# A nanobody against a UBN2 domain-containing protein

The target was a UBN2 domain-containing protein from Cajanus cajan.

Target sequence: MWDTLKVTHEDTNDVKRSRRNTLTHEYELFRMNQNESIENMQKRFTHIINNLSSLGKVFPNEDLINKFLRCLSRE

Starting nanobody, numbered sequentially along the chain: QVQLQESGGGLVQPGGSLRLSCAASGRTSSSLVMGWFRQAPGKGREFVASILTGVDLTDYTDSVKGRFTISRDNAKNTMYLQMNNLKPEDTATYYCARSKPNGTVTRPEGYDHWGQGTQVTVSS

Predicted starting complex, target first:
């Protein structure tokens, strides 16, 4: 017994939109992890921003700088 | 405490170049954002450029885009502003500054440590 799988081009656009929404939520929830180096935090931030840019979501540099500054944990 | 000291200002002809330096001394700042502001006579301090160090994310006021470049040498704890194609309207006292943890990086109120300033004069 088997099920017929259907693939449509509309699903491709939905996947892209869903991934962009997921990354946007990761951006909004971005925080310094416990015991994380600033270097590693910067890498994670850059990864999110680059992937969002490739999916068509771009932020002004001022906003990115302000966001990172707000997320920095002082220890 | 952090202390900031600017250098590299001077008199230059229109079209000329200068490189400003901002040396930081004292205890290491927790903020990774540094900025340049300038103040012409009779005006308030206005944003020129900022940098989030380590990621090389930079921002500039529109009037200097393409002419000025902010950078930082973390090993020397020094920030730079390369100013090319200088114009008379760039004449001002230039200040480096360190942001507050939650400051807005394009406004003077977002910064809690300031250098004493270096004069840049662009005149024929």
């Amino acid at each position: 017994m088997w099920d017929t799988l259907k693939v449509t081009h509309e699903d491709t656009n939905d996947v892209k939109r869903s991934r962009r929404n997921t990354l946007t939520h990761e951006y909004e929830l971005f925080r310094m992890n416990q015991n994380e180096s600033i270097e590693n935090m910067q890498k994670r931030f850059t990864h999110i921003i680059n992937n969002l840019s490739s999916l068509g979501k771009v932020f002004p540099n001022e906003d990115l700088i302000n966001k990172f500054l707000r997320c920095l944990s002082r220890e | 405490q952090v202390q900031l000291q600017e250098s590299g200002g001077g008199l230059v002809q229109p079209g000329g170049s200068l490189r400003l330096s901002c040396a930081a001394s004292g205890r290491t700042s927790s903020s990774l954002v540094m900025g340049w502001f300038r103040q012409a006579p009779g005006k308030g301090r206005e944003f020129v450029a900022s940098i989030l160090t380590g990621v090389d994310l930079t921002d500039y006021t529109d009037s200097v885009k393409g002419r000025f470049t902010i950078s930082r040498d973390n090993a020397k704890n020094t920030m730079y502003l390369q100013m090319n194609n200088l114009k008379p309207e760039d004449t001002a006292t230039y200040y480096c500054a360190r942001s507050k943890p939650n400051g807005t990086v394009t406004r003077p109120e977002g910064y809690d440590h300031w250098g004493q300033g270096t004069q840049v004069t662009v005149s024929s």

All structures, and all effects on binding, were computed rather than measured.

## CDR2 and its neighbouring loops

T58I replaced binder Thr58, whose backbone hydrogen-bonded to target Asn61. The variant was predicted to bind about as well as the starting nanobody, which remained the working design. Ile58 kept the bond, plausibly because a backbone contact depends little on the side chain.

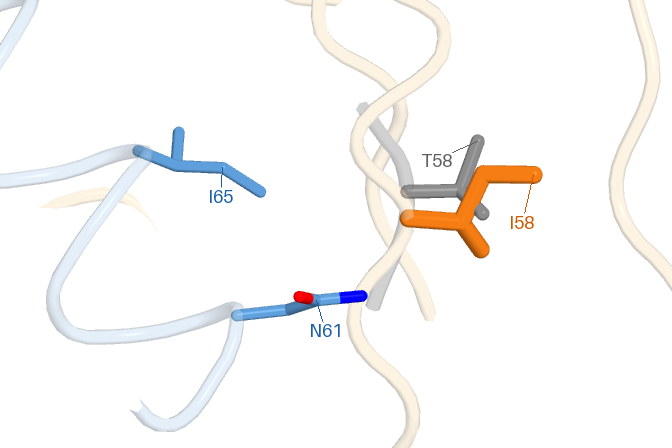
T58I near target Asn61 and Ile65, with the old side chain gray, the new one orange and target residues blue. These views use one predicted model apiece and draw its polar contacts as dashes; only those that persist from model to model count as bonds in the text.

L52F, T53S and P101V came together. Binder Leu52 had rested against target Ile65 and Phe68, Thr53 had made a backbone hydrogen bond to target Gln42, and Pro101 had grazed target Leu69 and Arg70. The changes yielded a looser predicted binder and were dropped. No reliable pose emerged, so the cause stayed unclear.

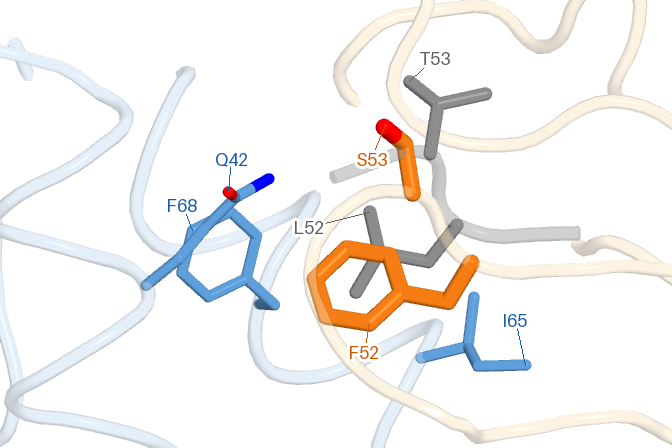
L52F and T53S near target Gln42, Ile65 and Phe68.

V33P, L57A and P101I altered binder Val33, which lay against target Ile65 and Leu69, Leu57, which met target Leu64 and Ile65, and the peripheral Pro101. Computed affinity fell relative to the working design. The binder could not be placed with confidence, though lost hydrophobic contact or backbone strain from proline might have contributed.

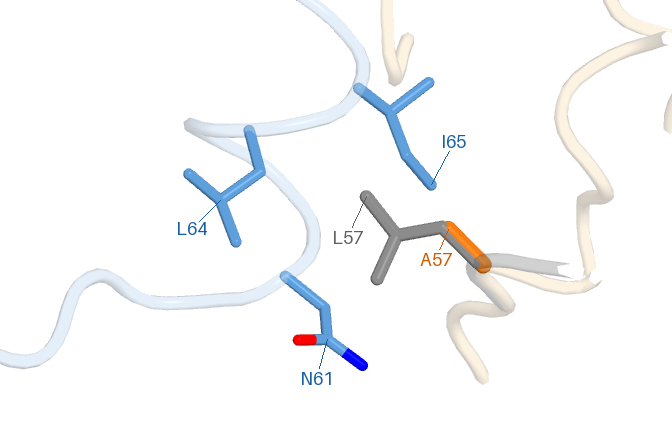
L57A, laid onto the earlier pose, near target Asn61, Leu64 and Ile65.

The next variant combined G54S, V55L, L57I and T104D. Binder Val55 and, faintly, Gly54 had touched target Gln42; Leu57 had met target Leu64 and Ile65; Thr104 had skimmed target Glu62 and Asn66. The set conferred no clear change in modelled binding and was not kept. Ser54 hydrogen-bonded to target Gln42, while Leu55 and Ile57 reached target Phe45 and Asn61, respectively. These gains may have been offset: Asp104 sat near the likewise negative target Glu62, and binder Thr53 and Thr106 lost their hydrogen bonds.

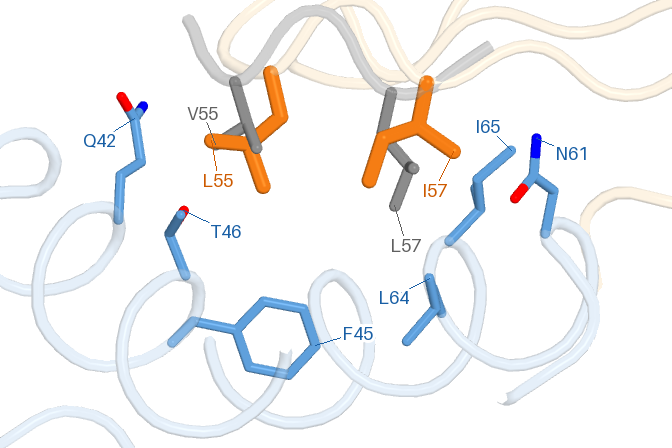
L57I and V55L near target Gln42, Phe45, Asn61, Leu64 and Ile65.

S30Y, L52I and T104A replaced binder Ser30, which had no steady partner, Leu52, against target Ile65 and Phe68, and the lightly engaged Thr104. Engagement with the target was predicted to fade. Without a dependable pose, disturbed packing at position 52 was only a guess.

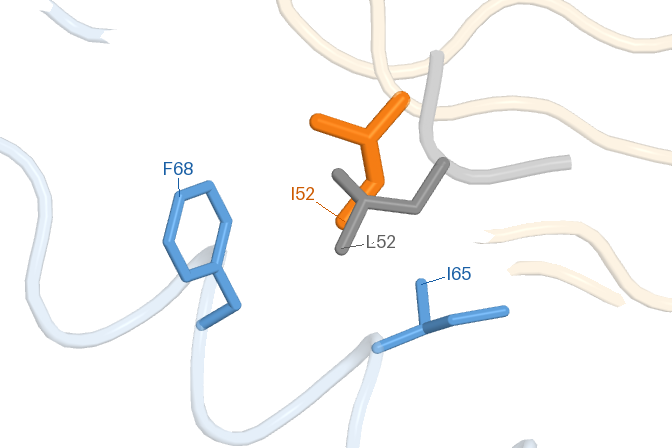
L52I near target Ile65 and Phe68.

## Around target Glu62, Ile38 and Ile65

T106K changed binder Thr106, which touched and hydrogen-bonded to target Glu62. The variant was computed to be as good a binder as the working design and was set aside. Lys106 formed a salt bridge with that glutamate, perhaps trading one polar contact for another of similar worth.

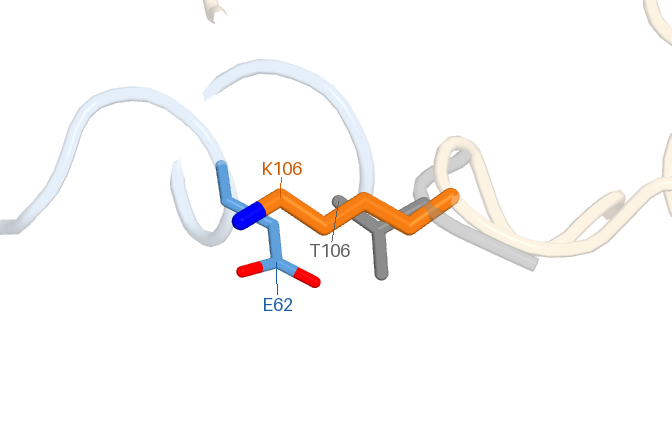
T106K beside target Glu62.

S30P, applied to a binder serine with no lasting target contact, yielded a predicted equivalent of the working design. Pro30 only brushed target Ile38, apparently too lightly to matter.

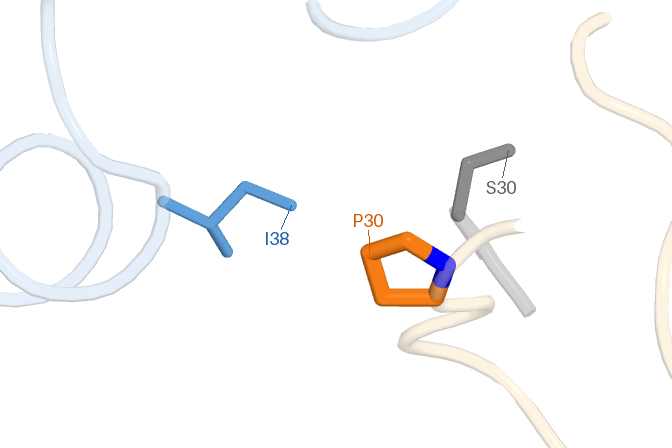
S30P near target Ile38, with the old binder laid onto the new pose.

V105I enlarged binder Val105, which contacted target Ile65 and Asn66 and made a backbone hydrogen bond to the latter. The binder showed a gain in predicted affinity and became the working design. Ile105 retained those contacts and also reached target Glu62, suggesting that the extra carbon filled available space.

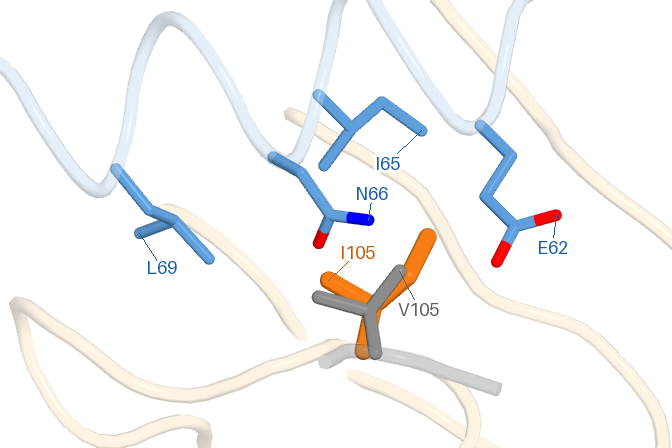
V105I among target Glu62, Ile65, Asn66 and Leu69.

I105F put an aromatic ring where binder Ile105 had met target Glu62, Ile65 and Asn66. Judged against the working design, it conferred diminished binding in the model. Its placement was uncertain; the rigid ring was possibly too bulky for this spot.

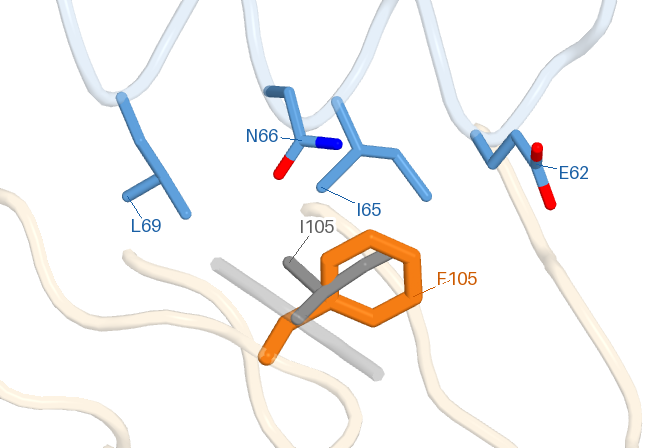
I105F among target Glu62, Ile65, Asn66 and Leu69.

L57I, now alone, reshaped the binder side chain lying against target Leu64 and Ile65. Engagement was predicted to intensify, and the change was carried forward. Ile57 added target Asn61 to its partners, and binder Ser99 settled against target Leu69. Branching closer to the backbone probably suited this helical surface.

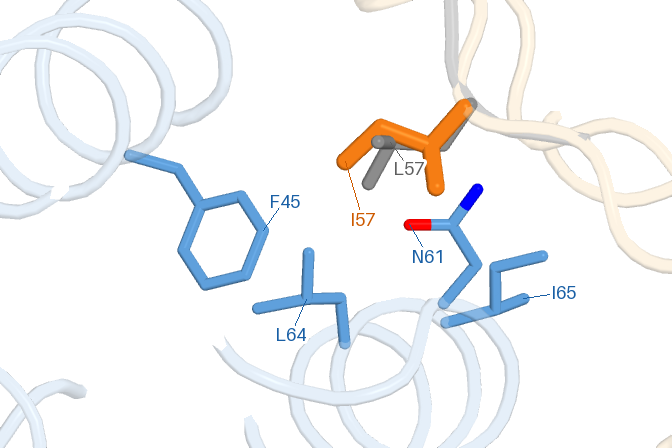
L57I near target Phe45, Asn61, Leu64 and Ile65.

## CDR3 and the surface around target Leu69

P101L, N102R and T106R were combined. Binder Pro101 had grazed target Leu69, Asn102 had grazed target Leu69 and Arg70, and Thr106 had hydrogen-bonded to target Glu62. The variant was expected to bind as well as the working design and was not adopted. Leu101 reached target Leu72 and Arg106 formed a salt bridge with target Glu62. However, Arg102 lay against the positive target Arg74 and binder Ser99 lost its packing, which may have cancelled any benefit.

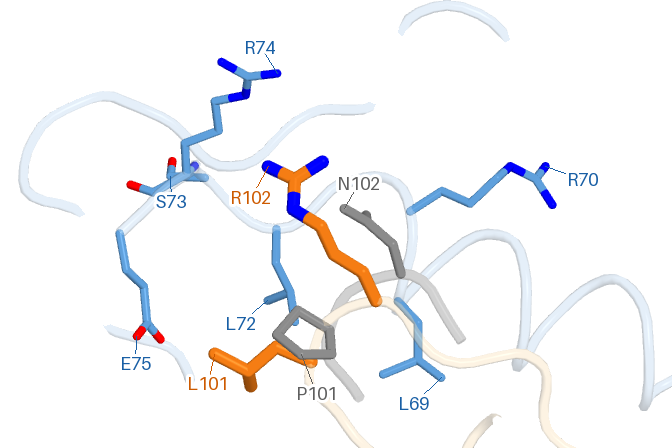
N102R and P101L near target Leu69, Arg70, Leu72 and Arg74.

D59F, G103Q and I105V altered binder Asp59, pressed against target Glu62 despite their like charges, Gly103, which skimmed target Asn66 and Leu69, and Ile105, against target Glu62, Ile65 and Asn66. They yielded a far looser predicted binder, with no trustworthy pose. Returning to valine undid an earlier gain, but either new bulky residue could also have interfered.

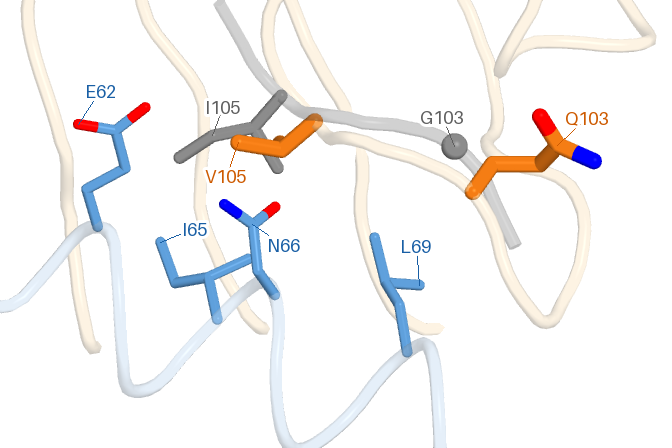
I105V and G103Q near target Glu62, Ile65, Asn66 and Leu69.

S99H replaced binder Ser99, which rested on target Leu69. Afterwards, the binder showed a loss in computed affinity. His99 hardly reached that leucine; binder Val33 lost target Ile65, and Ile105 lost both its contact with target Glu62 and its bond to target Asn66. The ring seemingly displaced neighbouring contacts in this version of the binder.

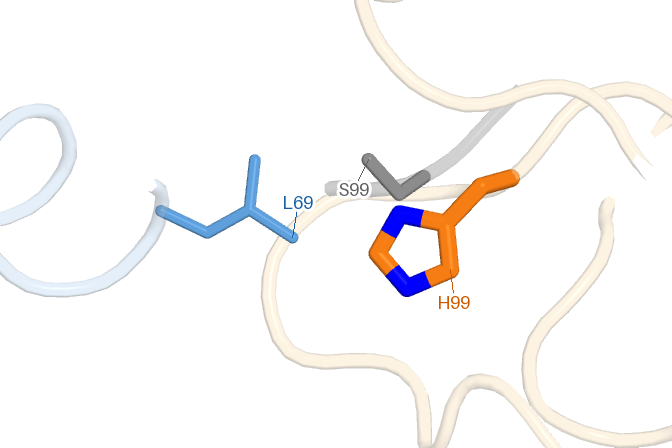
S99H beside target Leu69.

## From target Gln42 to Leu72

T53I, V55L, N102R and T106R spanned two loops. Binder Thr53 and Val55 had contacted target Gln42, Asn102 had brushed target Leu69 and Arg70, and Thr106 had bonded to target Glu62. Together they conferred improved predicted binding, and all four entered the working design. Ile53 and Leu55 preserved the old contacts, Arg102 hydrogen-bonded to the backbone of target Arg70, and Arg106 formed a salt bridge with target Glu62, although binder Ser99 loosened from target Leu69. The new polar contacts may have helped, but no change was isolated.

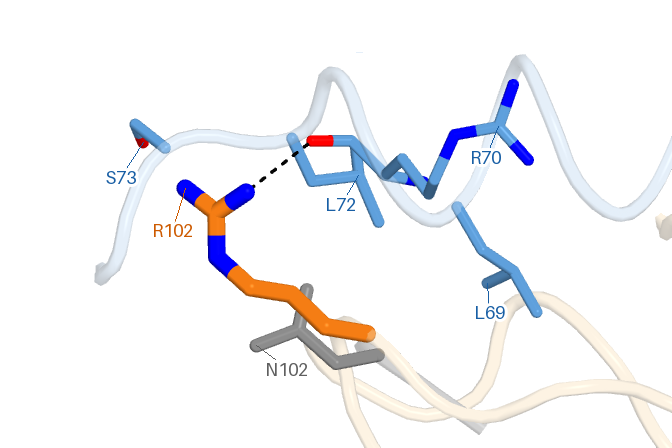
N102R near target Leu69, Arg70, Leu72 and Ser73.

L52G removed the binder side chain that covered target Ile65 and Phe68. Modelled engagement faded sharply. Gly52 scarcely reached target Ile65, and binder Leu32 lost target Ile38. Binder Leu55 picked up target Phe68, but that apparently could not replace the missing hydrophobic bulk.

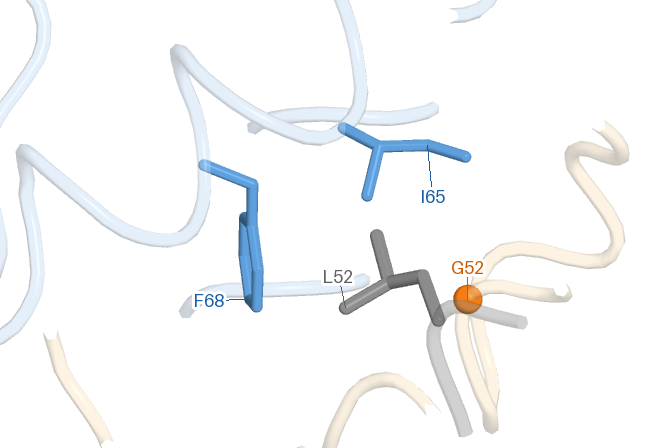
L52G near target Ile65 and Phe68.

L32F, I53M, G54A and L55G changed binder Leu32, against target Ile38 and Leu72, and three binder residues around target Gln42. The variant was predicted to be a far worse binder than the working design. Phe32 kept its partners and Ala54 met target Gln42, but Met53 lost the backbone bond and Gly55 retained little contact. Binder Leu52 also shifted from target Ile65 to Gln42, so a disrupted CDR2 seemed the likely cause.

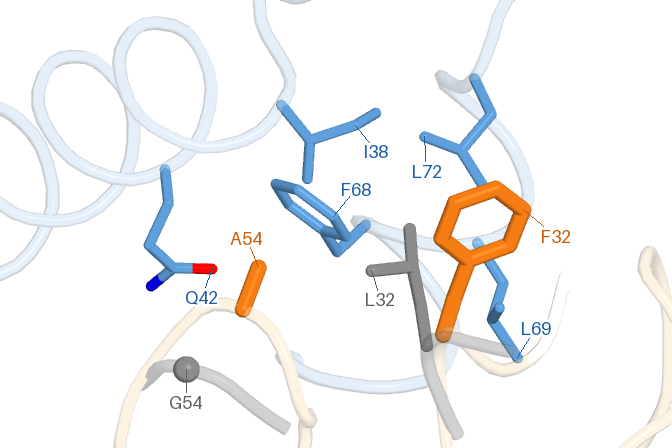
L32F and G54A near target Ile38, Gln42, Phe68 and Leu72.

S99H, P101L and G110S replaced binder Ser99, faintly touching target Leu69, Pro101, faintly touching target Leu69 and Leu72, and Gly110, which had no steady contact. They yielded a tighter predicted binder, which became the working design. Leu101 lay against target Leu72 and binder Thr104 against target Asn66, while His99 and Ser110 gained no contacts. The added packing may have helped, but S99H had been unfavorable alone and P101L had appeared in a neutral variant, so the benefit probably depended on context.

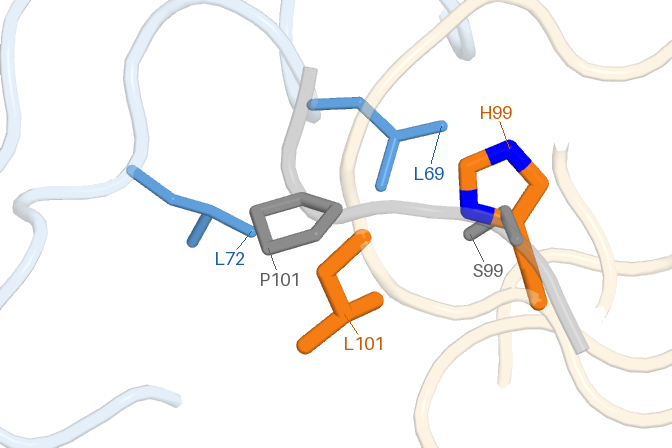
P101L and S99H near target Leu69 and Leu72.

I105L moved the branch point of binder Ile105, which touched target Glu62 and Ile65 and bonded through its backbone to target Asn66. Engagement was predicted to remain steady, and isoleucine stayed. Leu105 reproduced those contacts, probably because of its matching size, though binder Thr104 slipped off target Asn66.

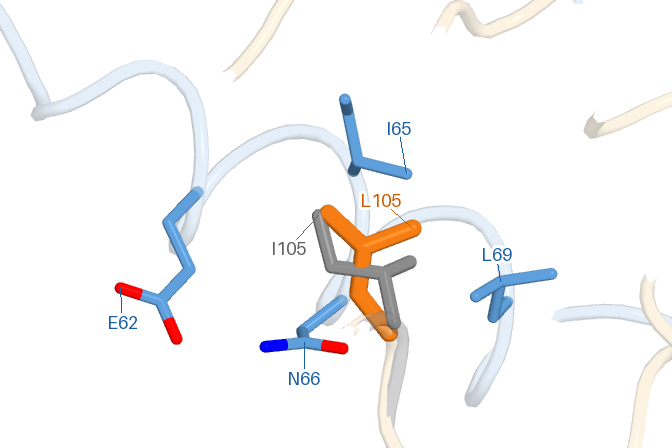
I105L among target Glu62, Ile65, Asn66 and Leu69.

## The whole interface

The best design carried T53I, V55L, L57I, S99H, P101L, N102R, V105I, T106R and G110S. It was predicted to bind far better than the start, with a confidently modelled interface.

Final sequence: QVQLQESGGGLVQPGGSLRLSCAASGRTSSSLVMGWFRQAPGKGREFVASILIGLDITDYTDSVKGRFTISRDNAKNTMYLQMNNLKPEDTATYYCARHKLRGTIRRPESYDHWGQGTQVTVSS

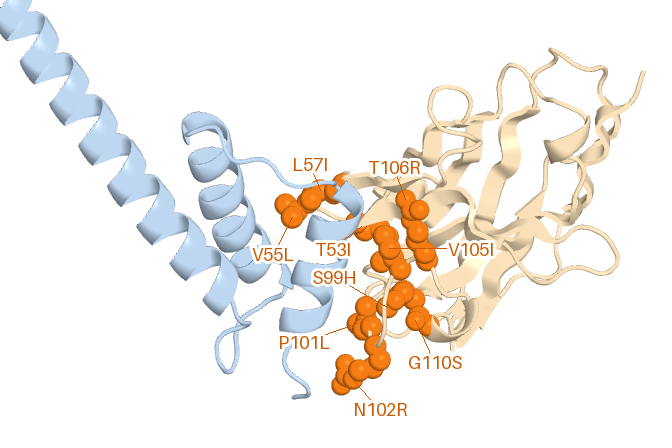
The final complex, with the target pale blue, the binder pale orange and side chains differing from the start as orange spheres.

The predictions favored medium-sized aliphatic side chains over the target's hydrophobic patch of Leu64, Ile65, Phe68, Leu69 and Leu72. On the binder, that meant leucine at 52, isoleucine at 57 and isoleucine or leucine at 105, supported by Leu32, Val33 and Leu101. Backbone hydrogen bonds from binder positions 53, 58 and 105 held target Gln42, Asn61 and Asn66, respectively, and survived several side-chain changes. A positive residue at binder position 106 paired with target Glu62, although lysine alone brought no predicted gain.

The predictions disfavored glycine at binder position 52, phenylalanine at 105 and histidine introduced alone at 99. Less directly, combined changes argued against reshaping binder Leu52, shrinking positions 55 or 57, and adding like charges beside target Glu62 or Arg74, though the best design tolerated binder Asp59 and Arg102 there.